# Design review: an antibody Fv against a DUF3237 protein

The target was a DUF3237 domain-containing protein from Terrabacteria group bacterium ANGP1.

Target sequence: MRLEPLCRLEMQYEPDAAWLRPYGDKEGAAFGYGRGTVEGPRLRGKGVWANHPRRREDGVWCPDCHGFITTDEGVKIIFTLQGYSIDEATPAVRRAIVAAIWFRAQDERYRWLNYHICVGEGEIDETTEMWWFNISAVVNETAVAPPKIAWAKAPWA

Starting Fv: VH: QVQLVESGGGVVQPGRSLRLSCAASGFTSDDKPAHWVRQTTGKGLEWVAIIKSDEGKKYYADSVKGRLTISRDNSKNTLYLQMNSLRVEDTALYYCARVARSTDPNKGNQIIWGQGTMVTVSS VL: DIQMTQSPSTLSASVGDRVTITCRASQSVKDYLAWYQQKPGKAPNLLIYKASYLQSGVPSRFSGSGSGTEFTLTISSLQPDDFATYYCQQTDSDFTFGQGTRVEIK

Modelled complex:
Amino acid sequence: MRLEPLCRLEMQYEPDAAWLRPYGDKEGAAFGYGRGTVEGPRLRGKGVWANHPRRREDGVWCPDCHGFITTDEGVKIIFTLQGYSIDEATPAVRRAIVAAIWFRAQDERYRWLNYHICVGEGEIDETTEMWWFNISAVVNETAVAPPKIAWAKAPWA
Amino acid sequence: QVQLVESGGGVVQPGRSLRLSCAASGFTSDDKPAHWVRQTTGKGLEWVAIIKSDEGKKYYADSVKGRLTISRDNSKNTLYLQMNSLRVEDTALYYCARVARSTDPNKGNQIIWGQGTMVTVSS
Amino acid sequence: DIQMTQSPSTLSASVGDRVTITCRASQSVKDYLAWYQQKPGKAPNLLIYKASYLQSGVPSRFSGSGSGTEFTLTISSLQPDDFATYYCQQTDSDFTFGQGTRVEIK
Repeated sequence: MRLEPLCRLEMQYEPDAAWLRPYGDKEGAAFGYGRGTVEGPRLRGKGVWANHPRRREDGVWCPDCHGFITTDEGVKIIFTLQGYSIDEATPAVRRAIVAAIWFRAQDERYRWLNYHICVGEGEIDETTEMWWFNISAVVNETAVAPPKIAWAKAPWA
Repeated sequence: QVQLVESGGGVVQPGRSLRLSCAASGFTSDDKPAHWVRQTTGKGLEWVAIIKSDEGKKYYADSVKGRLTISRDNSKNTLYLQMNSLRVEDTALYYCARVARSTDPNKGNQIIWGQGTMVTVSS
Repeated sequence: DIQMTQSPSTLSASVGDRVTITCRASQSVKDYLAWYQQKPGKAPNLLIYKASYLQSGVPSRFSGSGSGTEFTLTISSLQPDDFATYYCQQTDSDFTFGQGTRVEIK
């Protein structure tokens, strides 16, 4: 497979948030929301998002972030982001994050996003609560020809 | 509101020990990273140590490594600095500092500092 | 260990002056650089984080710029409340501070 660069997403938490500590057999959880910016060769604009992460018993935070990007042309693109946020083994007050990102777009300019799983790597600064990702689309390079199917008029019918 | 209060400073001879405490109140999360920072009269700030939220990993400035130990008791919401084999160069005002989310919904995360506790090492 | 060097060590200025303080790192700290203000008898106060972002409640006359090894704090029009000592701090690794810059009344 090949990774094709898509964009850099930067996300700043708004100050208000909710935190739930572990109790009984339930993992920790949080809810926060904020704004973002998107810059890159294939995608540019501004974002709005909410994150409902869970904290595993081993201390890993698992993002569950949902939002949308308004492109510079005014197109709305919905995204979901899920992954793992792990403390860096340094004095720095940061967590390293890897994530899968799914985009959904209706506009023809961006509709190709509907057929790619994207991956990102980045960080969150625990002091500023700013997080960012360099995001790439996963391109299949197995050279497998798509099946020839009689229903090509309605490819999902 | 979030507040940090240091205590345990004093005047000691070189080679002796002290334990500093930093009591925290008003925190909505007590798993945030915490620091000790020191400042000498007429000189600058010097970072001393951090204890991170993840497994309580600890890191130290080279100037204090092996002599000073940071620790935390989350049940008491208190940060400690155990200071052994004190030197004259350790004379400073010692601050604790930590990231805290305010209970005021109009304020985000802040770095909260105490007012410091003075340590004087002299013969 | 990353060394941080500020210049100047002391700066005399008048109200209304544009003030510029520089900070150099011995190696790249990317944009992980903070600026603090400290007044006598008080704890340090965060002004700028991540090189250029203003902390909540900090006046807009403060700005930060730079990346890598070179960073600048600018006060566009100095006010009476701004006479203080300023410190840079790298936050990429072991949180080392610069030696400070004292801004004094001319």

The site combined strands and loops, mainly from three target segments: E10 to R21, D87 to R94, and the acid-rich E123 to W132. Binder residues carry VH or VL throughout, and residues without a chain label are the target's. Numbering is sequential along each chain, not by an antibody scheme. All structures and binding effects came from computation rather than measurement.

## The CDR-H2 side of the site

Step 1 combined VH D54->N with VH I111->D, and the variant was predicted to bind about as avidly as the starting design, the first running best. VH N54 removed a negative charge beside D87 and made a backbone hydrogen bond with R55, while VH D111 gave up the isoleucine's contact with T127. Gain and loss may have cancelled, and neither substitution was kept.

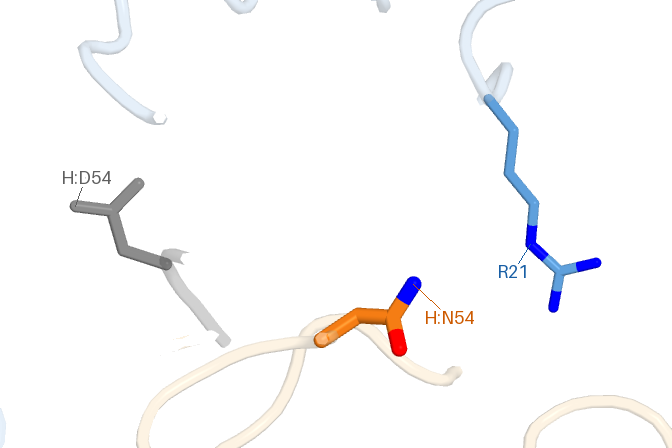
VH D54->N with target R21, the old binder laid onto the new pose; the old side chain is gray, the new one orange and the target blue. The close-ups each come from a single predicted structure, whose polar contacts are dashed; the text goes by what most predictions agree on, which may be fewer bonds.

Step 2 tried VH T28->G with VH Y59->F; the computed verdict was inconsequential. VH position 28 made no lasting contact either way. VH F59 still lay against A89, T90 and P91 but lost the hydrogen bond to the T90 backbone, suggesting that the hydroxyl was dispensable. The starting design stayed.

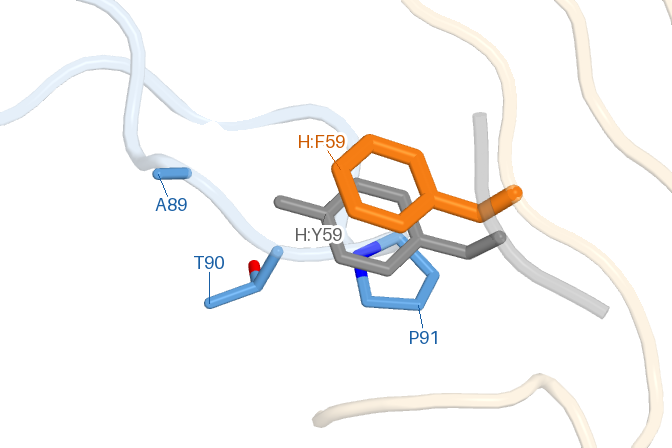
VH Y59->F with target A89, T90 and P91.

In step 3, VH Y59->K with VL Y49->W performed far worse in prediction than the running best and was dropped. The original tyrosines had covered A89 to P91 and T128, respectively. The variant could not be placed reliably on the target, so contacts could not show whether the lost VH ring or the bulkier VL ring was responsible.

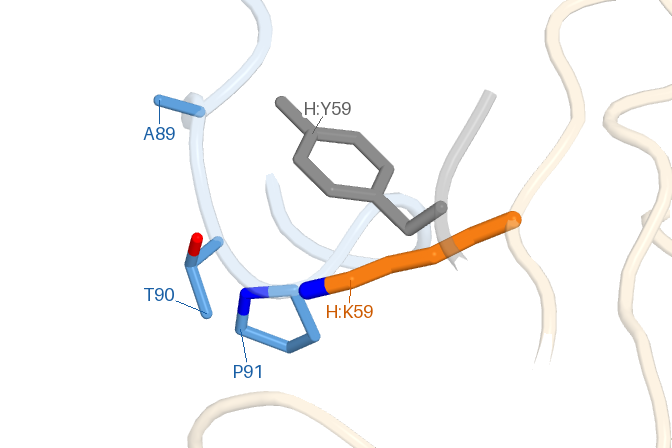
VH Y59->K with target A89, T90 and P91.

## The CDR3 loops and their neighbours

Step 4 introduced VH N106->S and VL F95->Y, giving a binder expected to bind more avidly than the running best. VH S106 only grazed P15, where the asparagine had no stable contact. VL Y95 kept the ring against P91 and A92 and added hydrogen bonds to the P91 and V93 backbone. A hydroxyl meeting exposed backbone seemed the likelier cause, although it was not tested alone. Both substitutions were carried forward.

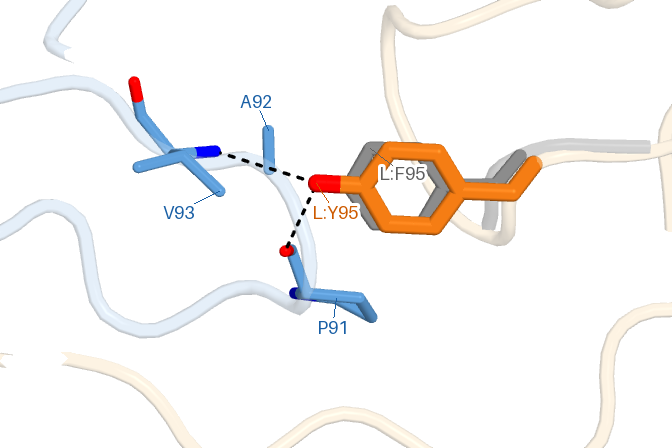
VL F95->Y with target P91, A92 and V93.

Step 5, VH G108->R with VL Y53->K, was computed to make little difference. The arginine rested on Q12 and P15, whereas glycine had just brushed P15. VL K53 exchanged contact with M130 for a salt bridge to E10, and VH N109 lost contacts with E126 and E129. These trades apparently balanced, and the pair was set aside.

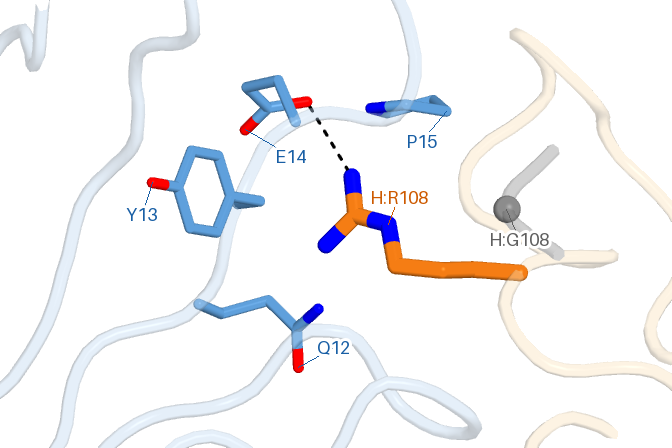
VH G108->R with target Q12, Y13, E14 and P15.

In step 6, VH I50->A with VL D92->I fared far worse than the running best in the model. Alanine scarcely reached P91, which the isoleucine had packed against. VL I92 kept the backbone hydrogen bond to R94 but lost the salt bridge. Either loss could have been costly, and both substitutions were discarded.

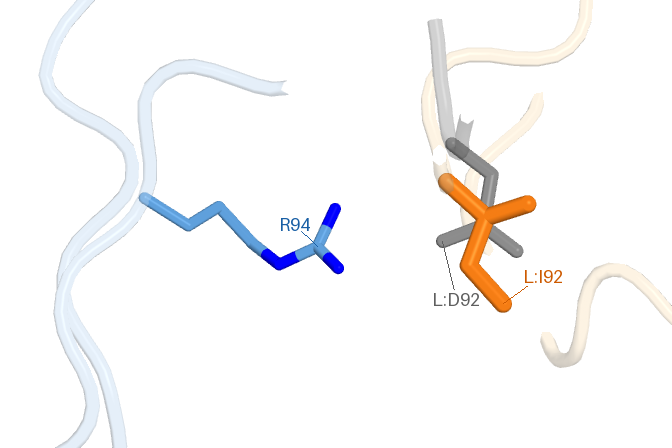
VL D92->I with target R94.

Step 7 paired VL D92->Y with VL Y95->D, and predicted binding was weaker than for the running best. The R94 salt bridge again disappeared while the backbone bond survived. VL D95 hardly met P91, giving up the tyrosine's packing and hydrogen bonds. The pair was dropped; like step 6, it suggested a role for the acid facing R94 without isolating it.

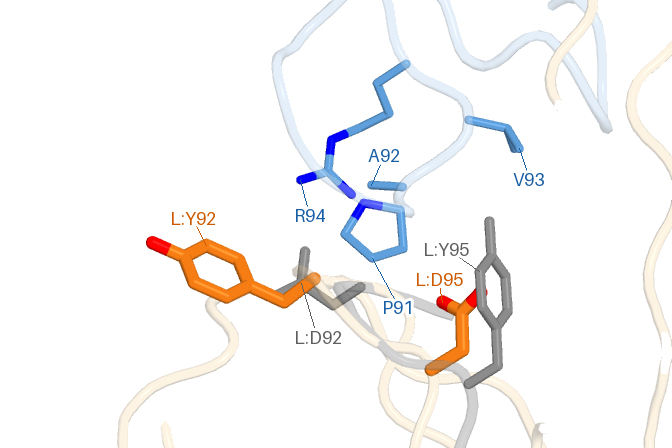
VL Y95->D and VL D92->Y with target P91, A92, V93 and R94.

Step 8 tried VH G108->R again, now with VL K30->R; the computed verdict was beneficial. Beyond resting on Q12 and P15, VH R108 this time bonded to the Y13 backbone and formed a salt bridge with E14. VL R30 stayed near the like-charged R94, as the lysine had, but also paired with E123. Both arginines were kept. Their reach to target acids plausibly helped, though step 5 cautioned against crediting VH R108 alone.

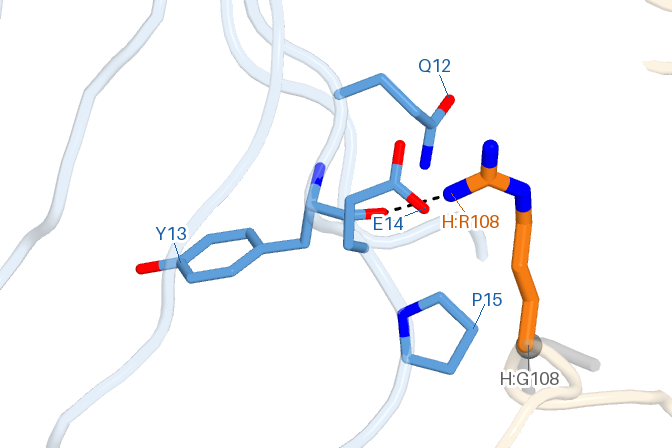
VH G108->R with target Q12, Y13, E14 and P15.

## The CDR1 loops and the contacts around P91

In step 9, VH P33->T with VH R101->N was modelled as far worse than the running best. The proline's contact with V93 and the arginine's salt bridge to E129 gave way to contacts along E126 to T128. The pose shifted, pulling VH W47 and VH I50 off P91 and breaking the bond from VH K52 to the E88 backbone. The new contacts apparently could not repay those losses, and the pair was rejected.

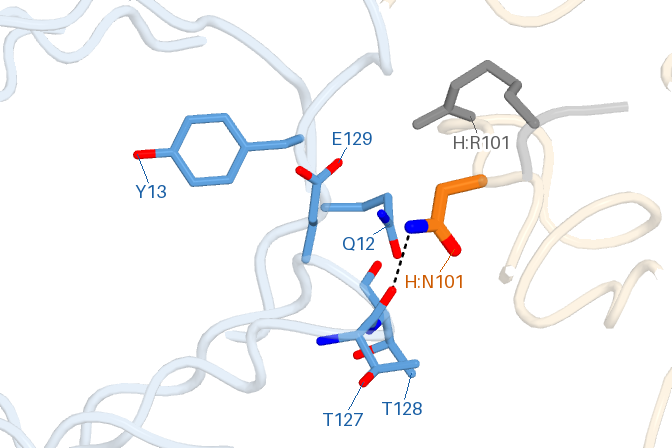
VH R101->N with target Q12, Y13, T127, T128 and E129, the old binder laid onto the new pose.

Step 10 combined the reversion VH R108->G with VL Y32->Q, and the binder was expected to bind less avidly than the running best. Glycine surrendered the contacts from Q12 to P15. VL Y32 had lain against R94 and hydrogen-bonded to E123 and W132, whereas glutamine merely skimmed D125. Either change could explain the decline, and neither was kept.

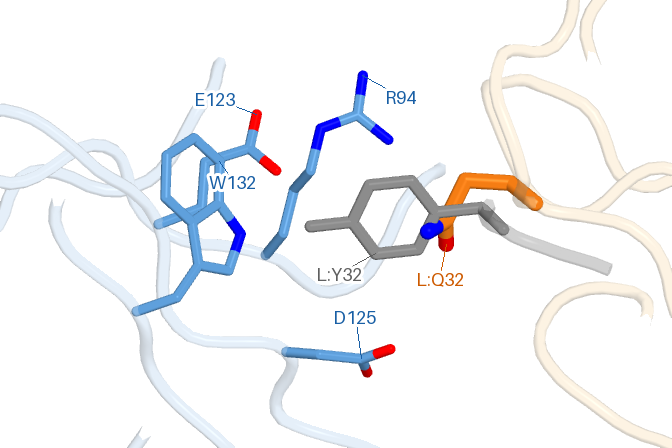
VL Y32->Q with target R94, E123, D125 and W132.

Step 11, VH Y59->M with VL R30->Y, was computed to be severely detrimental and was discarded. It removed both the ring on A89 to P91 and the charge paired with E123. No trustworthy pose emerged to explain the result, but as in step 3, a large decline accompanied a non-aromatic residue at VH position 59.

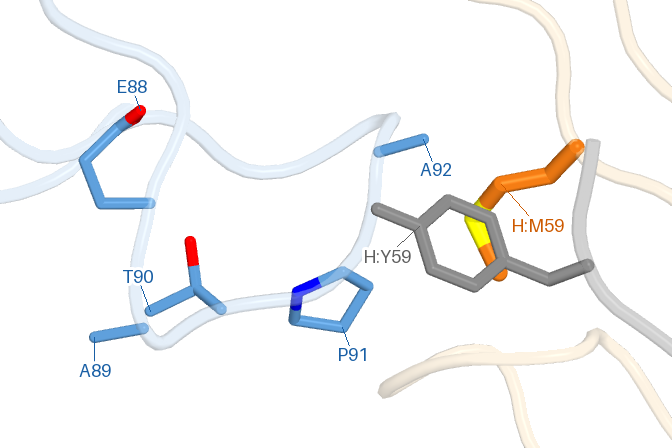
VH Y59->M with target E88, A89, T90, P91 and A92.

In step 12, VL D94->R alone performed far worse in prediction than the running best. The aspartate had only brushed P91. Arginine pressed against it, while VH W47 and VH I50 lost P91 and VH K52 lost the E88 backbone. The long, oppositely charged side chain probably disturbed the seating of this target loop, and it was not retained.

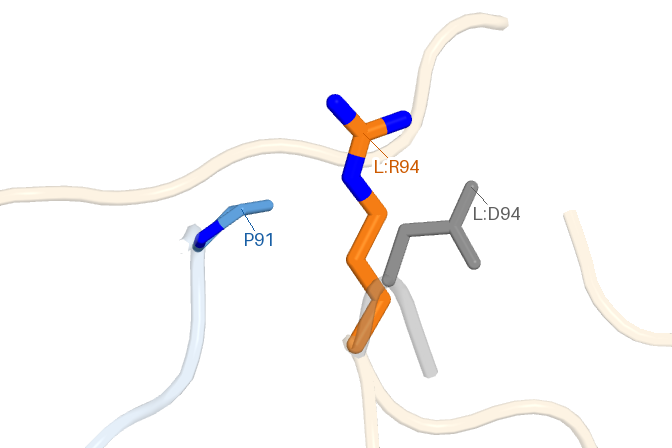
VL D94->R with target P91.

## The T127 loop and the E10 edge

Step 13 made the single substitution VH N109->F, and the binder was predicted to bind more avidly than the running best. A hydrogen bond to E129 was replaced by packing against T127 and T128. Threonines offer methyl groups as well as hydroxyls, and covering them was probably worth more than the polar bond. The substitution was carried forward.

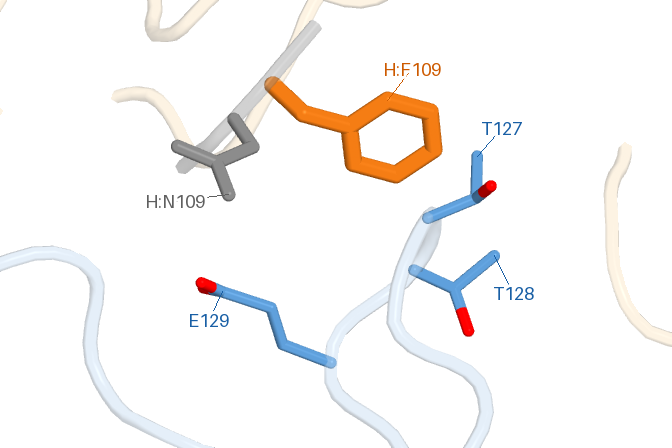
VH N109->F with target T127, T128 and E129.

Step 14 tried VH R101->Y; the computed effect was negligible. Tyrosine replaced the E129 salt bridge with a hydrogen bond to the E126 backbone and contact with T127 and E129. The arginine stayed, but its charge did not appear essential.

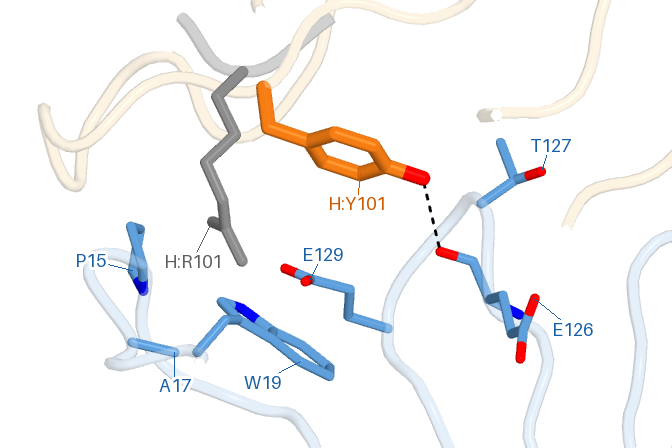
VH R101->Y with target P15, A17, W19, E126, T127 and E129.

In step 15, VL D31->S was modelled on par with the running best and was not kept. Serine removed a like charge near E10 but made no lasting contact, suggesting that this repulsion had cost little.

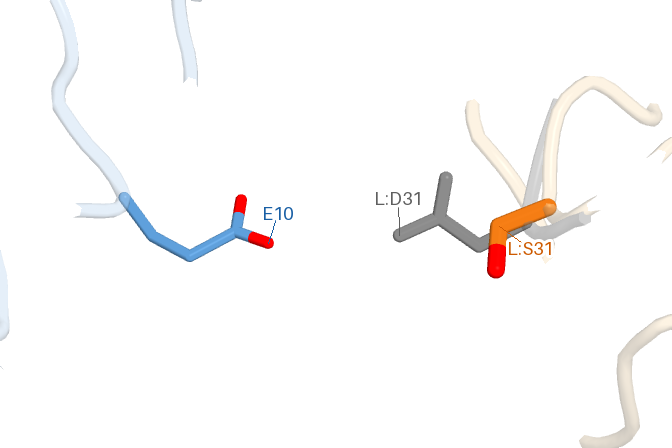
VL D31->S with target E10.

## The interface as a whole

The overall best design came from step 13 and carried VH N106->S, VH G108->R, VH N109->F, VL K30->R and VL F95->Y. It was predicted to bind far better than the start, with a confidently modelled interface.

Final Fv: VH: QVQLVESGGGVVQPGRSLRLSCAASGFTSDDKPAHWVRQTTGKGLEWVAIIKSDEGKKYYADSVKGRLTISRDNSKNTLYLQMNSLRVEDTALYYCARVARSTDPSKRFQIIWGQGTMVTVSS VL: DIQMTQSPSTLSASVGDRVTITCRASQSVRDYLAWYQQKPGKAPNLLIYKASYLQSGVPSRFSGSGSGTEFTLTISSLQPDDFATYYCQQTDSDYTFGQGTRVEIK

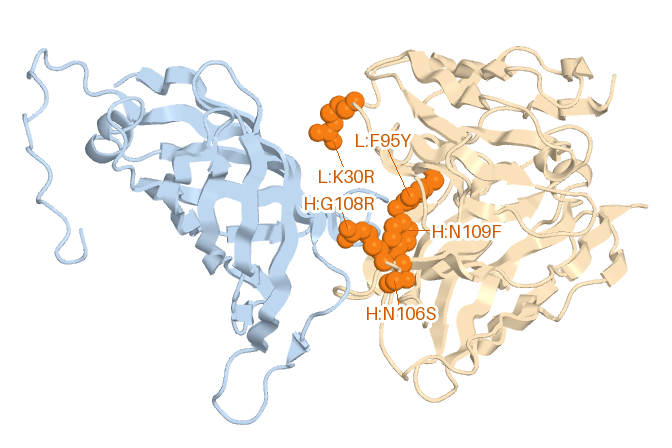
The final complex, with the target pale blue, the binder pale orange and side chains that differ from the start as orange spheres.

The predictions favored a snug enclosure of the target's P91 loop: an aromatic ring at VH position 59, hydrophobic bulk at VH W47 and VH I50, and backbone hydrogen bonds from VH K52 and VL Y95. Around R94, they favored the acid of VL D92 and the ring of VL Y32. Arginines at VH position 108 and VL position 30 suited E14 and E123. These preferences rested on modelled contacts and paired substitutions; the only isolated gain was VH F109 over T127 and T128. VH position 101 accepted either arginine or tyrosine.

The predictions disfavored arginine at VL position 94 and variants that loosened the P91 enclosure or lost the R94 salt bridge. Variants that removed like charges at VH D54 or VL D31 brought no predicted benefit.